# Substitutions in an antibody Fv modelled against a Nitratireductor protein

The target was a protein annotated as dihydrodipicolinate reductase from Nitratireductor sp., possibly a single domain of it.

Target sequence: MWIIRVLTFWLLGTSSLMAAALSEPEMRTVLSGNSIISPDFGCVYYDPSGKSVSVIRSGEKFDGRWIIKDGLYYSNGQCGLTGCTLDGEWPSFTFNRTDGGYTQPVIVIKGNYCEKDGIVS

The site combined strands and loops, mainly the stretch preceding the last dozen or so residues, together with neighbouring loops. The binder was an antibody Fv, numbered sequentially along each chain.

Starting design: VH: EVKLEESGGGLVQPGGSMKLSCVASRFNFKNNAMNWVRQSPEKGLEWVAQINSEAKGYATHYAESVKGRFTISRDDSKSSVYLQMNNLRAEDTGIYYCTGLPFNNWGQGTLVTVSA VL: DIVMTQAAPSVPVTPGESVSISCRSSKSPKNKHGVTLLYWFLQRPGQSPQLLIYRVSERYSGVPDRFSGSGSGTAFTLRISRVEAEDVGVYYCMQINQLPYTFGAGTKLELK

Folding the sequences together gives this model.
Amino acid sequence: MWIIRVLTFWLLGTSSLMAAALSEPEMRTVLSGNSIISPDFGCVYYDPSGKSVSVIRSGEKFDGRWIIKDGLYYSNGQCGLTGCTLDGEWPSFTFNRTDGGYTQPVIVIKGNYCEKDGIVS
Amino acid sequence: EVKLEESGGGLVQPGGSMKLSCVASRFNFKNNAMNWVRQSPEKGLEWVAQINSEAKGYATHYAESVKGRFTISRDDSKSSVYLQMNNLRAEDTGIYYCTGLPFNNWGQGTLVTVSA
Amino acid sequence: DIVMTQAAPSVPVTPGESVSISCRSSKSPKNKHGVTLLYWFLQRPGQSPQLLIYRVSERYSGVPDRFSGSGSGTAFTLRISRVEAEDVGVYYCMQINQLPYTFGAGTKLELK
């Protein structure tokens, strides 16, 4: 599903990504079982069960939860109170909180990258 | 825990100037919009100004009552937001709070008194 | 601007009673994603405002379940069941759907 959006922008050039927010199924495909990274916080792994594990730059780990509801992402963090859209194309996405006050670029990596060596057992 | 600490309040004459500061800790400051909200007995809680993140071009917004007199700014390297207040009026008297969106974290506030 | 109206400036209550505090908005604070950005705050004497309820009806972390929010469109209600002495203070509704963000004038909860 997100591949169709990638092909559309890839054929027209990749410098302008004005695609609508990912649908709920697209967002699940991108996040569930995968990890996000950012220089701003470190790494988050999204277990398909709705659990998450955050690993900050010090290596300290924190457990959390995540859900997708009515096309919006919610977690224990910045998207917990208001919900966020996920915009972009693989592997580069941005969480945008629906109040307009939070914008977080992330890179998505397949599997549980947050457990050292990036190996999913 | 998130901590927001305002400073710079005090007593000032009408027509005077004052600069407020707020330092954030344990907060994803650079990716969030920051706000100033004030409180007075006469007007209650009143949103004053917002500055958005670098990703939103540091866009600024002001309440009509302060537009042209107040300037909000930020320094992401110091996790700090500022409010420069010029041409102060008695109506600007109040407690000034620093907040981020979505208003779940508030500092203790800093008192500004504009007295003729 | 979205005007937020709390018609009652104060509400007297006996401890153990239930009370409702009303808030009306001049325009629905629902955003284009269907999220209603209507919030309730408590300010106890000498303290900063603290978030109680977000998105009309969701309790913020640490808020007792005797607090509940409801409403739709332009009419919203904060209900406090079994009021306790610690619930004394001023209750504000707020919208953050559009700038300028606006608060109600507040409703002071007073013990009889």

All structures and effects described here were computed, and none was measured. Each design was built from the best design so far and compared with it.

## Design 1

Heavy-chain N28Q+A55V+L101F+N104Y gave a large predicted loss. In the starting design, N28 hydrogen-bonded to target Q104, A55 lay against T103, and N104 against L81. Heavy-chain L101 made a backbone hydrogen bond to target R97 and rested on D99 and G101. Every replacement was larger, so crowding was possible, but no reliable pose emerged to confirm it.

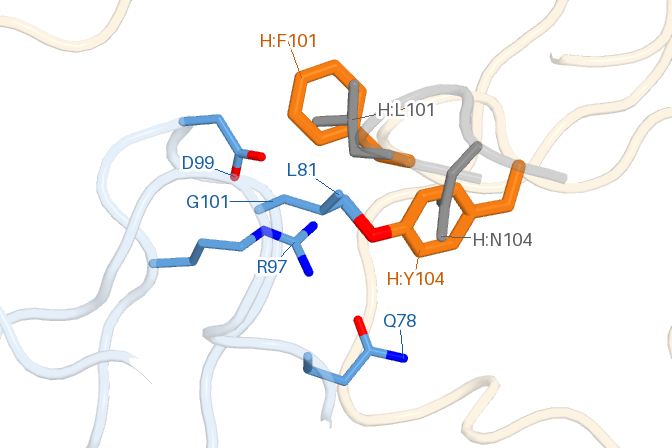
Heavy-chain L101F+N104Y near target Q78, L81, R97, D99 and G101, with old side chains gray, new ones orange and target residues blue. Here and below, any dashes link polar atoms that lie close in one sampled model; the text follows the consensus of the predictions, so the two can differ.

## Design 2

Heavy-chain P102K with light-chain Y54H produced a large predicted loss. The proline in CDR-H3 and the framework tyrosine had both packed against target L81. More polar replacements may have suited that leucine poorly, although the complex could not be modelled with confidence.

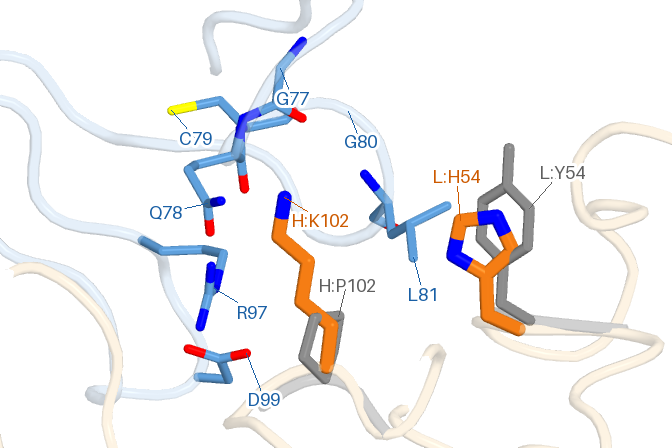
Heavy-chain P102K and light-chain Y54H overlaid on the earlier pose, near target Q78, L81 and R97.

## Design 3

For heavy-chain N31V+K56W with light-chain Y39F+Y54L, the predicted loss was large. The substitutions removed the polar groups through which heavy-chain N31 had bonded to target D40 and Q104, and light-chain Y39 to target T82. They also added bulk in CDR-H2 and replaced a ring beside target L81. With the pose uncertain, their effects could not be separated.

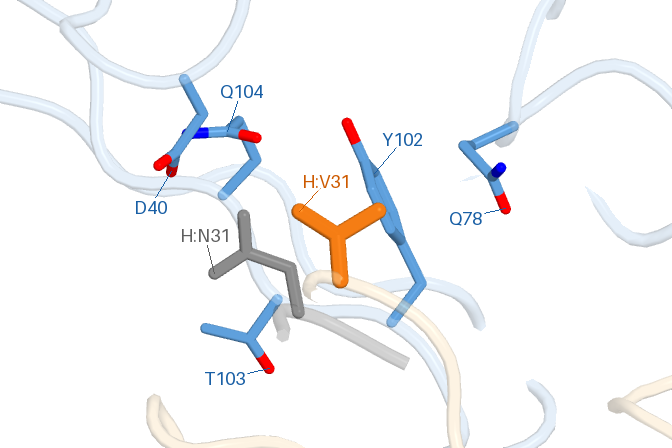
Heavy-chain N31V beside target D40, Y102, T103 and Q104.

## Design 4

Light-chain Y39W+Y54F+R55F+I96M led to a large predicted loss. R55 in CDR-L2 had lain against target Y74 and hydrogen-bonded to the L81 backbone, a bond that a phenylalanine side chain cannot form. The hydroxyls of light-chain Y39 and Y54 also disappeared, while I96 had only grazed target D99. No dependable pose was available to assign a cause.

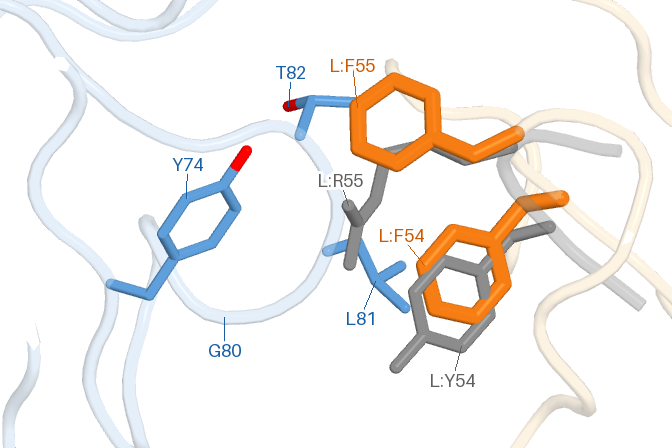
Light-chain R55F+Y54F beside target Y74, G80, L81 and T82.

## Design 5

Heavy-chain K30M+P102Y with light-chain Y39W+R55E resulted in a large predicted loss. K30M removed the charge that paired with target D40, and R55E reversed a charge beside the target L81 backbone. Larger rings also entered positions that had contacted target L81 and T82. The binder's placement became uncertain, leaving the cause open.

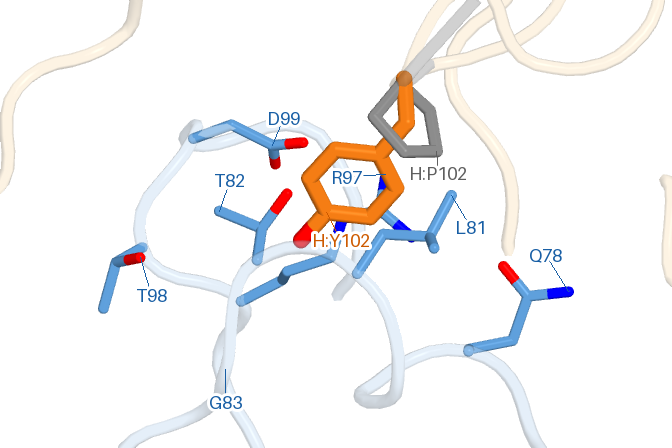
Heavy-chain P102Y overlaid on the earlier pose, near target L81, T82, R97 and D99.

## Design 6

Heavy-chain N31G alone caused a predicted loss. This CDR-H1 position kept its backbone hydrogen bond with target T103 but gave up its bonds to D40 and Q104 and its packing on Y102. Heavy-chain N32 also lost contact with target Y102. The missing side chain apparently went uncompensated.

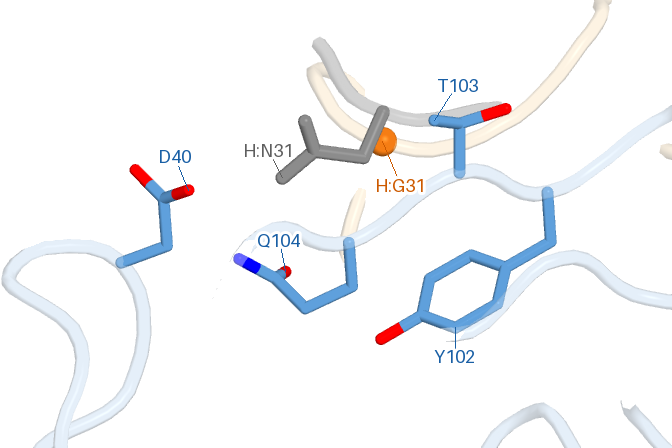
Heavy-chain N31G beside target D40, Y102, T103 and Q104.

## Design 7

Heavy-chain F27N+S53H+K56T+L101Y brought a large predicted loss. The first three positions had been peripheral, whereas L101 lay against the target's D99–G101 loop. As in design 1, an aromatic ring there may have been too bulky, but neither design isolated it or yielded a trustworthy pose.

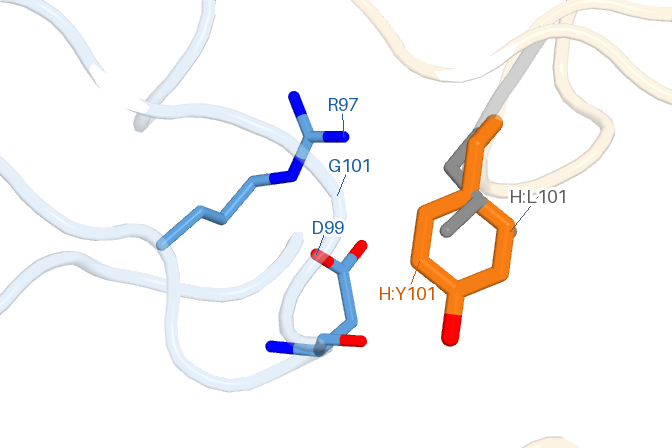
Heavy-chain L101Y overlaid on the earlier pose, near target R97, D99 and G101.

## Design 8

Heavy-chain N31G+A33N+L101T with light-chain H33Y gave a predicted gain, and all four were carried forward. Heavy-chain N33 kept the alanine's contacts with target G101 and added a hydrogen bond to the G100 backbone, while heavy-chain N52 lost its own. A small amide plausibly suited this glycine-rich loop, whose backbone was accessible.

Heavy-chain T101 retained the backbone bond to target R97 and the packing on G101, but left D99. Light-chain Y33 lay against target T85 and T98, where histidine had met L72 and T98. New packing also joined heavy-chain N28, K30 and A55 to target Q78, D40 and P105, respectively. N31G shed the same contacts as before, so the benefit probably came from the other substitutions, though none could be credited individually.

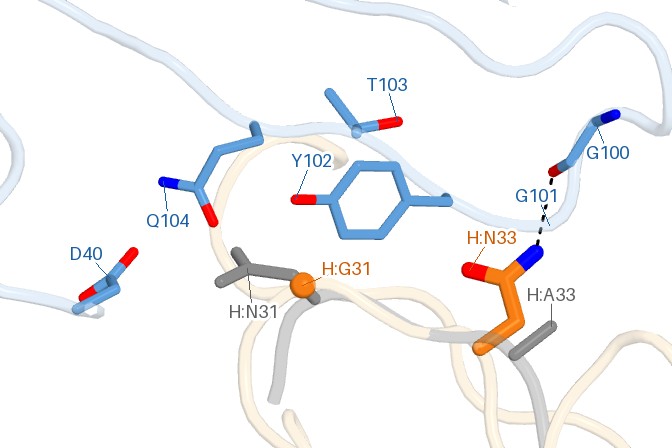
Heavy-chain N31G+A33N beside target D40, G100, G101, Y102, T103 and Q104.

## Design 9

Heavy-chain N32L added a further predicted gain and was kept. The asparagine had hydrogen-bonded to target Q78 and R97, whereas leucine packed against Q78 and Y102. Nonpolar contact with the tyrosine ring, which this position had lost in design 8, appeared to be worth more than those bonds.

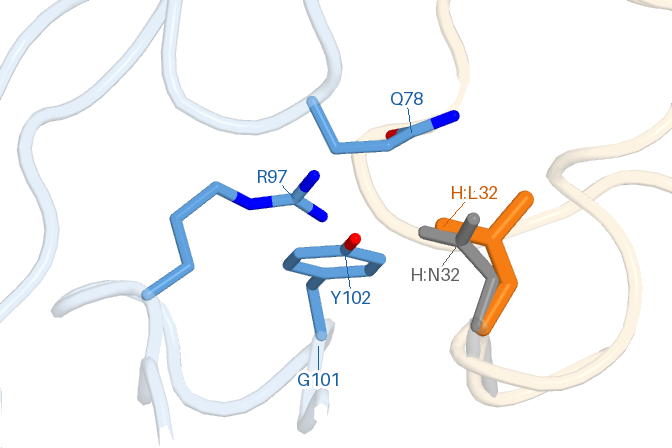
Heavy-chain N32L among target Q78, R97, G101 and Y102.

## Design 10

Heavy-chain N28G left the prediction essentially unchanged and was not retained. In the best design so far, N28 only brushed target Q78, and glycine similarly skimmed Q78 and Y102. This CDR-H1 side chain seemed to contribute little.

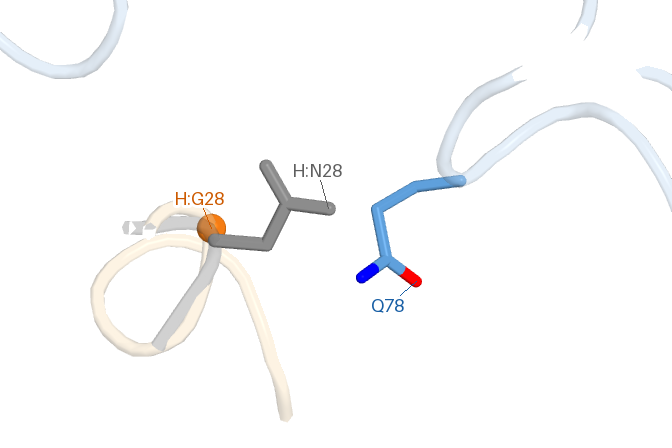
Heavy-chain N28G near target Q78.

## Design 11

With heavy-chain N28L+N33L+A55L and light-chain Y33S, a large predicted loss followed. N33L removed the amide beside the target G100 backbone, A55L added bulk against T103 and P105, and Y33S removed the ring covering T85 and T98. Any of these could have mattered, and no credible pose distinguished them.

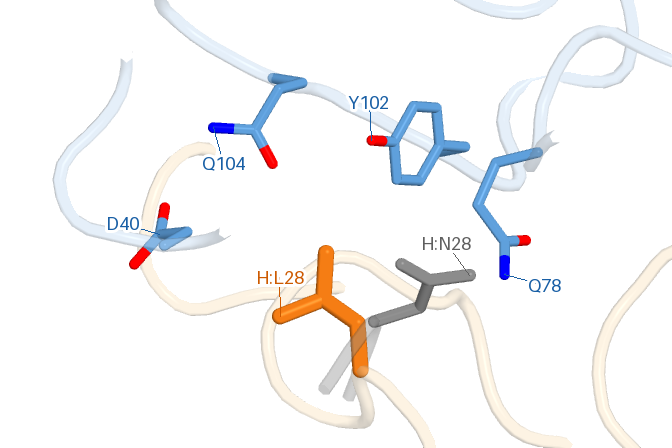
Heavy-chain N28L near target D40, Q78, Y102 and Q104.

## Design 12

Heavy-chain P102M registered a predicted loss. Proline by then packed on target R97, and methionine reached both R97 and L81. However, the adjacent heavy-chain T101 lost its backbone hydrogen bond to target R97. The rigid proline may have held CDR-H3 in shape for that bond, consistent with the losses in designs 2 and 5.

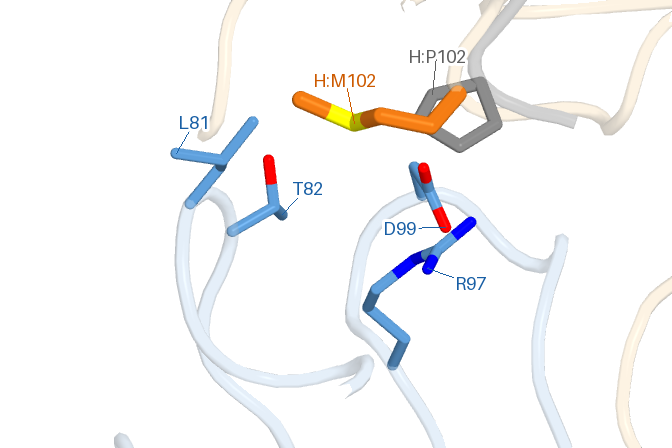
Heavy-chain P102M among target L81, T82, R97 and D99.

## Design 13

Heavy-chain P102Y with light-chain L37Q incurred a large predicted loss, and the pose was unresolved. The originals had rested against target R97 and D99, respectively. Replacing the proline may again have disturbed CDR-H3, although the polar substitution in CDR-L1 could also have contributed.

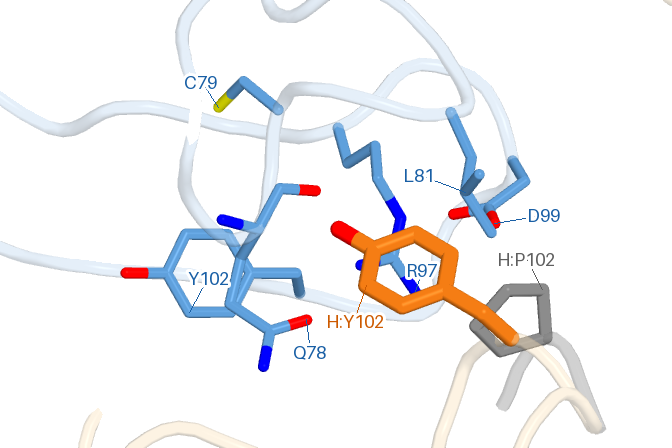
Heavy-chain P102Y overlaid on the earlier pose, near target Q78, L81, R97 and D99.

## Design 14

Light-chain Y54N was about neutral in the prediction and was not adopted. Packing on target L81 gave way to a hydrogen bond with its backbone, while heavy-chain P102 shifted its contact from target R97 to L81. These exchanges apparently balanced, suggesting that the ring was dispensable.

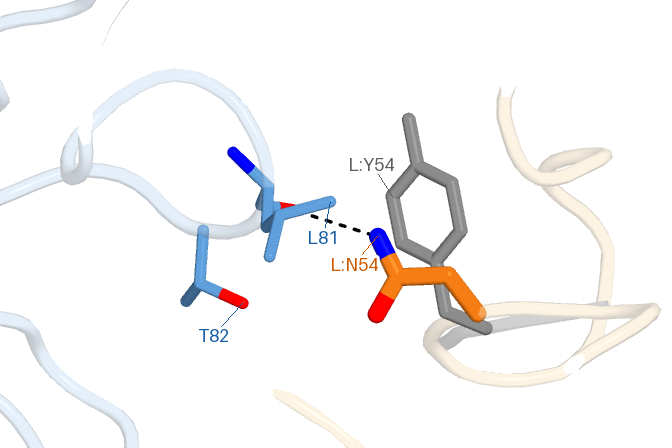
Light-chain Y54N beside target L81 and T82.

## Design 15

Light-chain Y54R, at the same position, produced a large predicted loss. The tyrosine had covered target L81, but with arginine the binder could not be placed reliably. Because neutral asparagine was tolerated, arginine's charge or reach was a likelier cause than the missing ring.

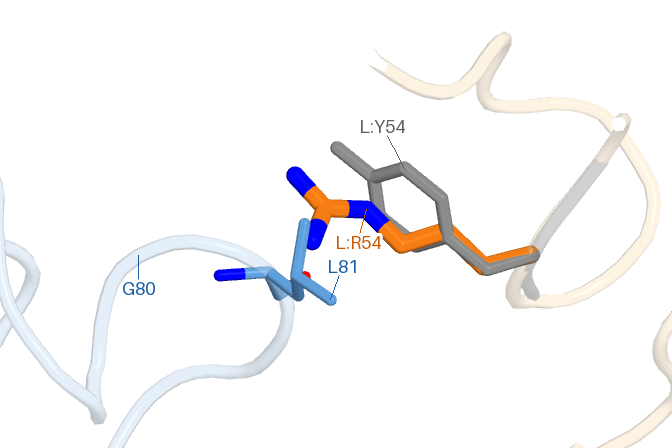
Light-chain Y54R overlaid on the earlier pose, near target G80 and L81.

## Design 16

Heavy-chain N33R yielded a predicted loss. Arginine preserved the asparagine's bonds to target G100 and G101 and added packing on G100, so the contacts did not explain the result. Confining a long, charged side chain against this loop may have been costly.

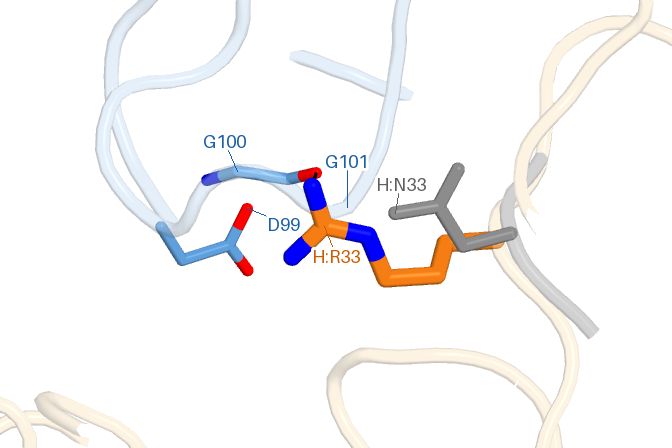
Heavy-chain N33R beside target D99, G100 and G101.

## Design 17

Heavy-chain E54K with light-chain V35I delivered a predicted gain, and both were kept. The CDR-H2 position had no persistent target contact before or after, and the CDR-L1 position still only grazed target T82 and T98. Heavy-chain K30 lost its salt bridge to target D40. The contacts therefore did not account for the gain, although the added positive charge might have complemented an acidic target.

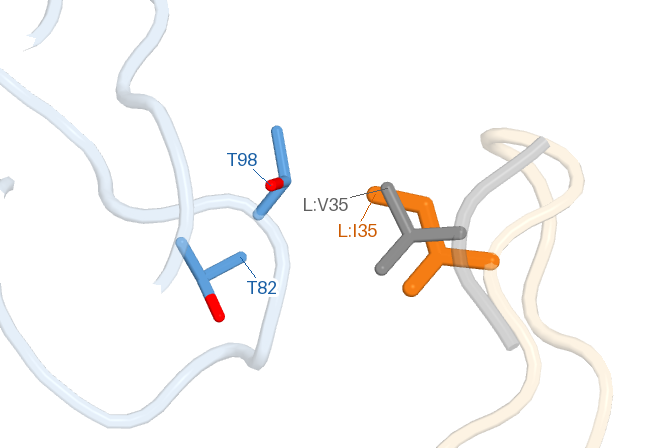
Light-chain V35I near target T82 and T98.

## The final design and the target's preferences

Design 17 was the best overall, with a confidently modelled interface and a large predicted gain over the start. It carried heavy-chain N31G+N32L+A33N+E54K+L101T and light-chain H33Y+V35I.

Final design: VH: EVKLEESGGGLVQPGGSMKLSCVASRFNFKGLNMNWVRQSPEKGLEWVAQINSKAKGYATHYAESVKGRFTISRDDSKSSVYLQMNNLRAEDTGIYYCTGTPFNNWGQGTLVTVSA VL: DIVMTQAAPSVPVTPGESVSISCRSSKSPKNKYGITLLYWFLQRPGQSPQLLIYRVSERYSGVPDRFSGSGSGTAFTLRISRVEAEDVGVYYCMQINQLPYTFGAGTKLELK

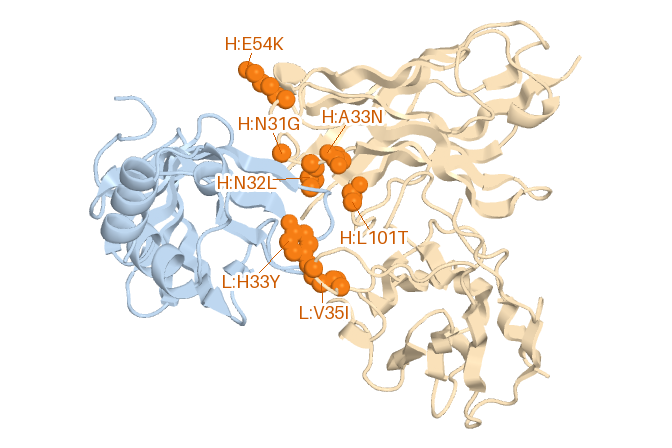
The final complex, with the target pale blue, the binder pale orange and side chains that differ from the start as orange spheres.

The modelled interface centred on target R97–P105, held by backbone hydrogen bonds from heavy-chain positions 31, 33 and 101. The predictions favored leucine at heavy-chain 32 against target Y102, asparagine over arginine at heavy-chain 33 beside the glycine loop, and proline at heavy-chain 102. Heavy-chain T101 and light-chain Y33 were supported only as part of a combination.

Target L81 formed a second contact area, met by heavy-chain N104 and light-chain Y54, R55 and Y60. Light-chain 54 accepted neutral tyrosine or asparagine, and heavy-chain 28 tolerated glycine.

The predictions argued against arginine at light-chain 54, replacing heavy-chain P102, and removing the heavy-chain 31 side chain on its own. Aromatic rings at heavy-chain 101 were also suspect, though they were tested only alongside other substitutions.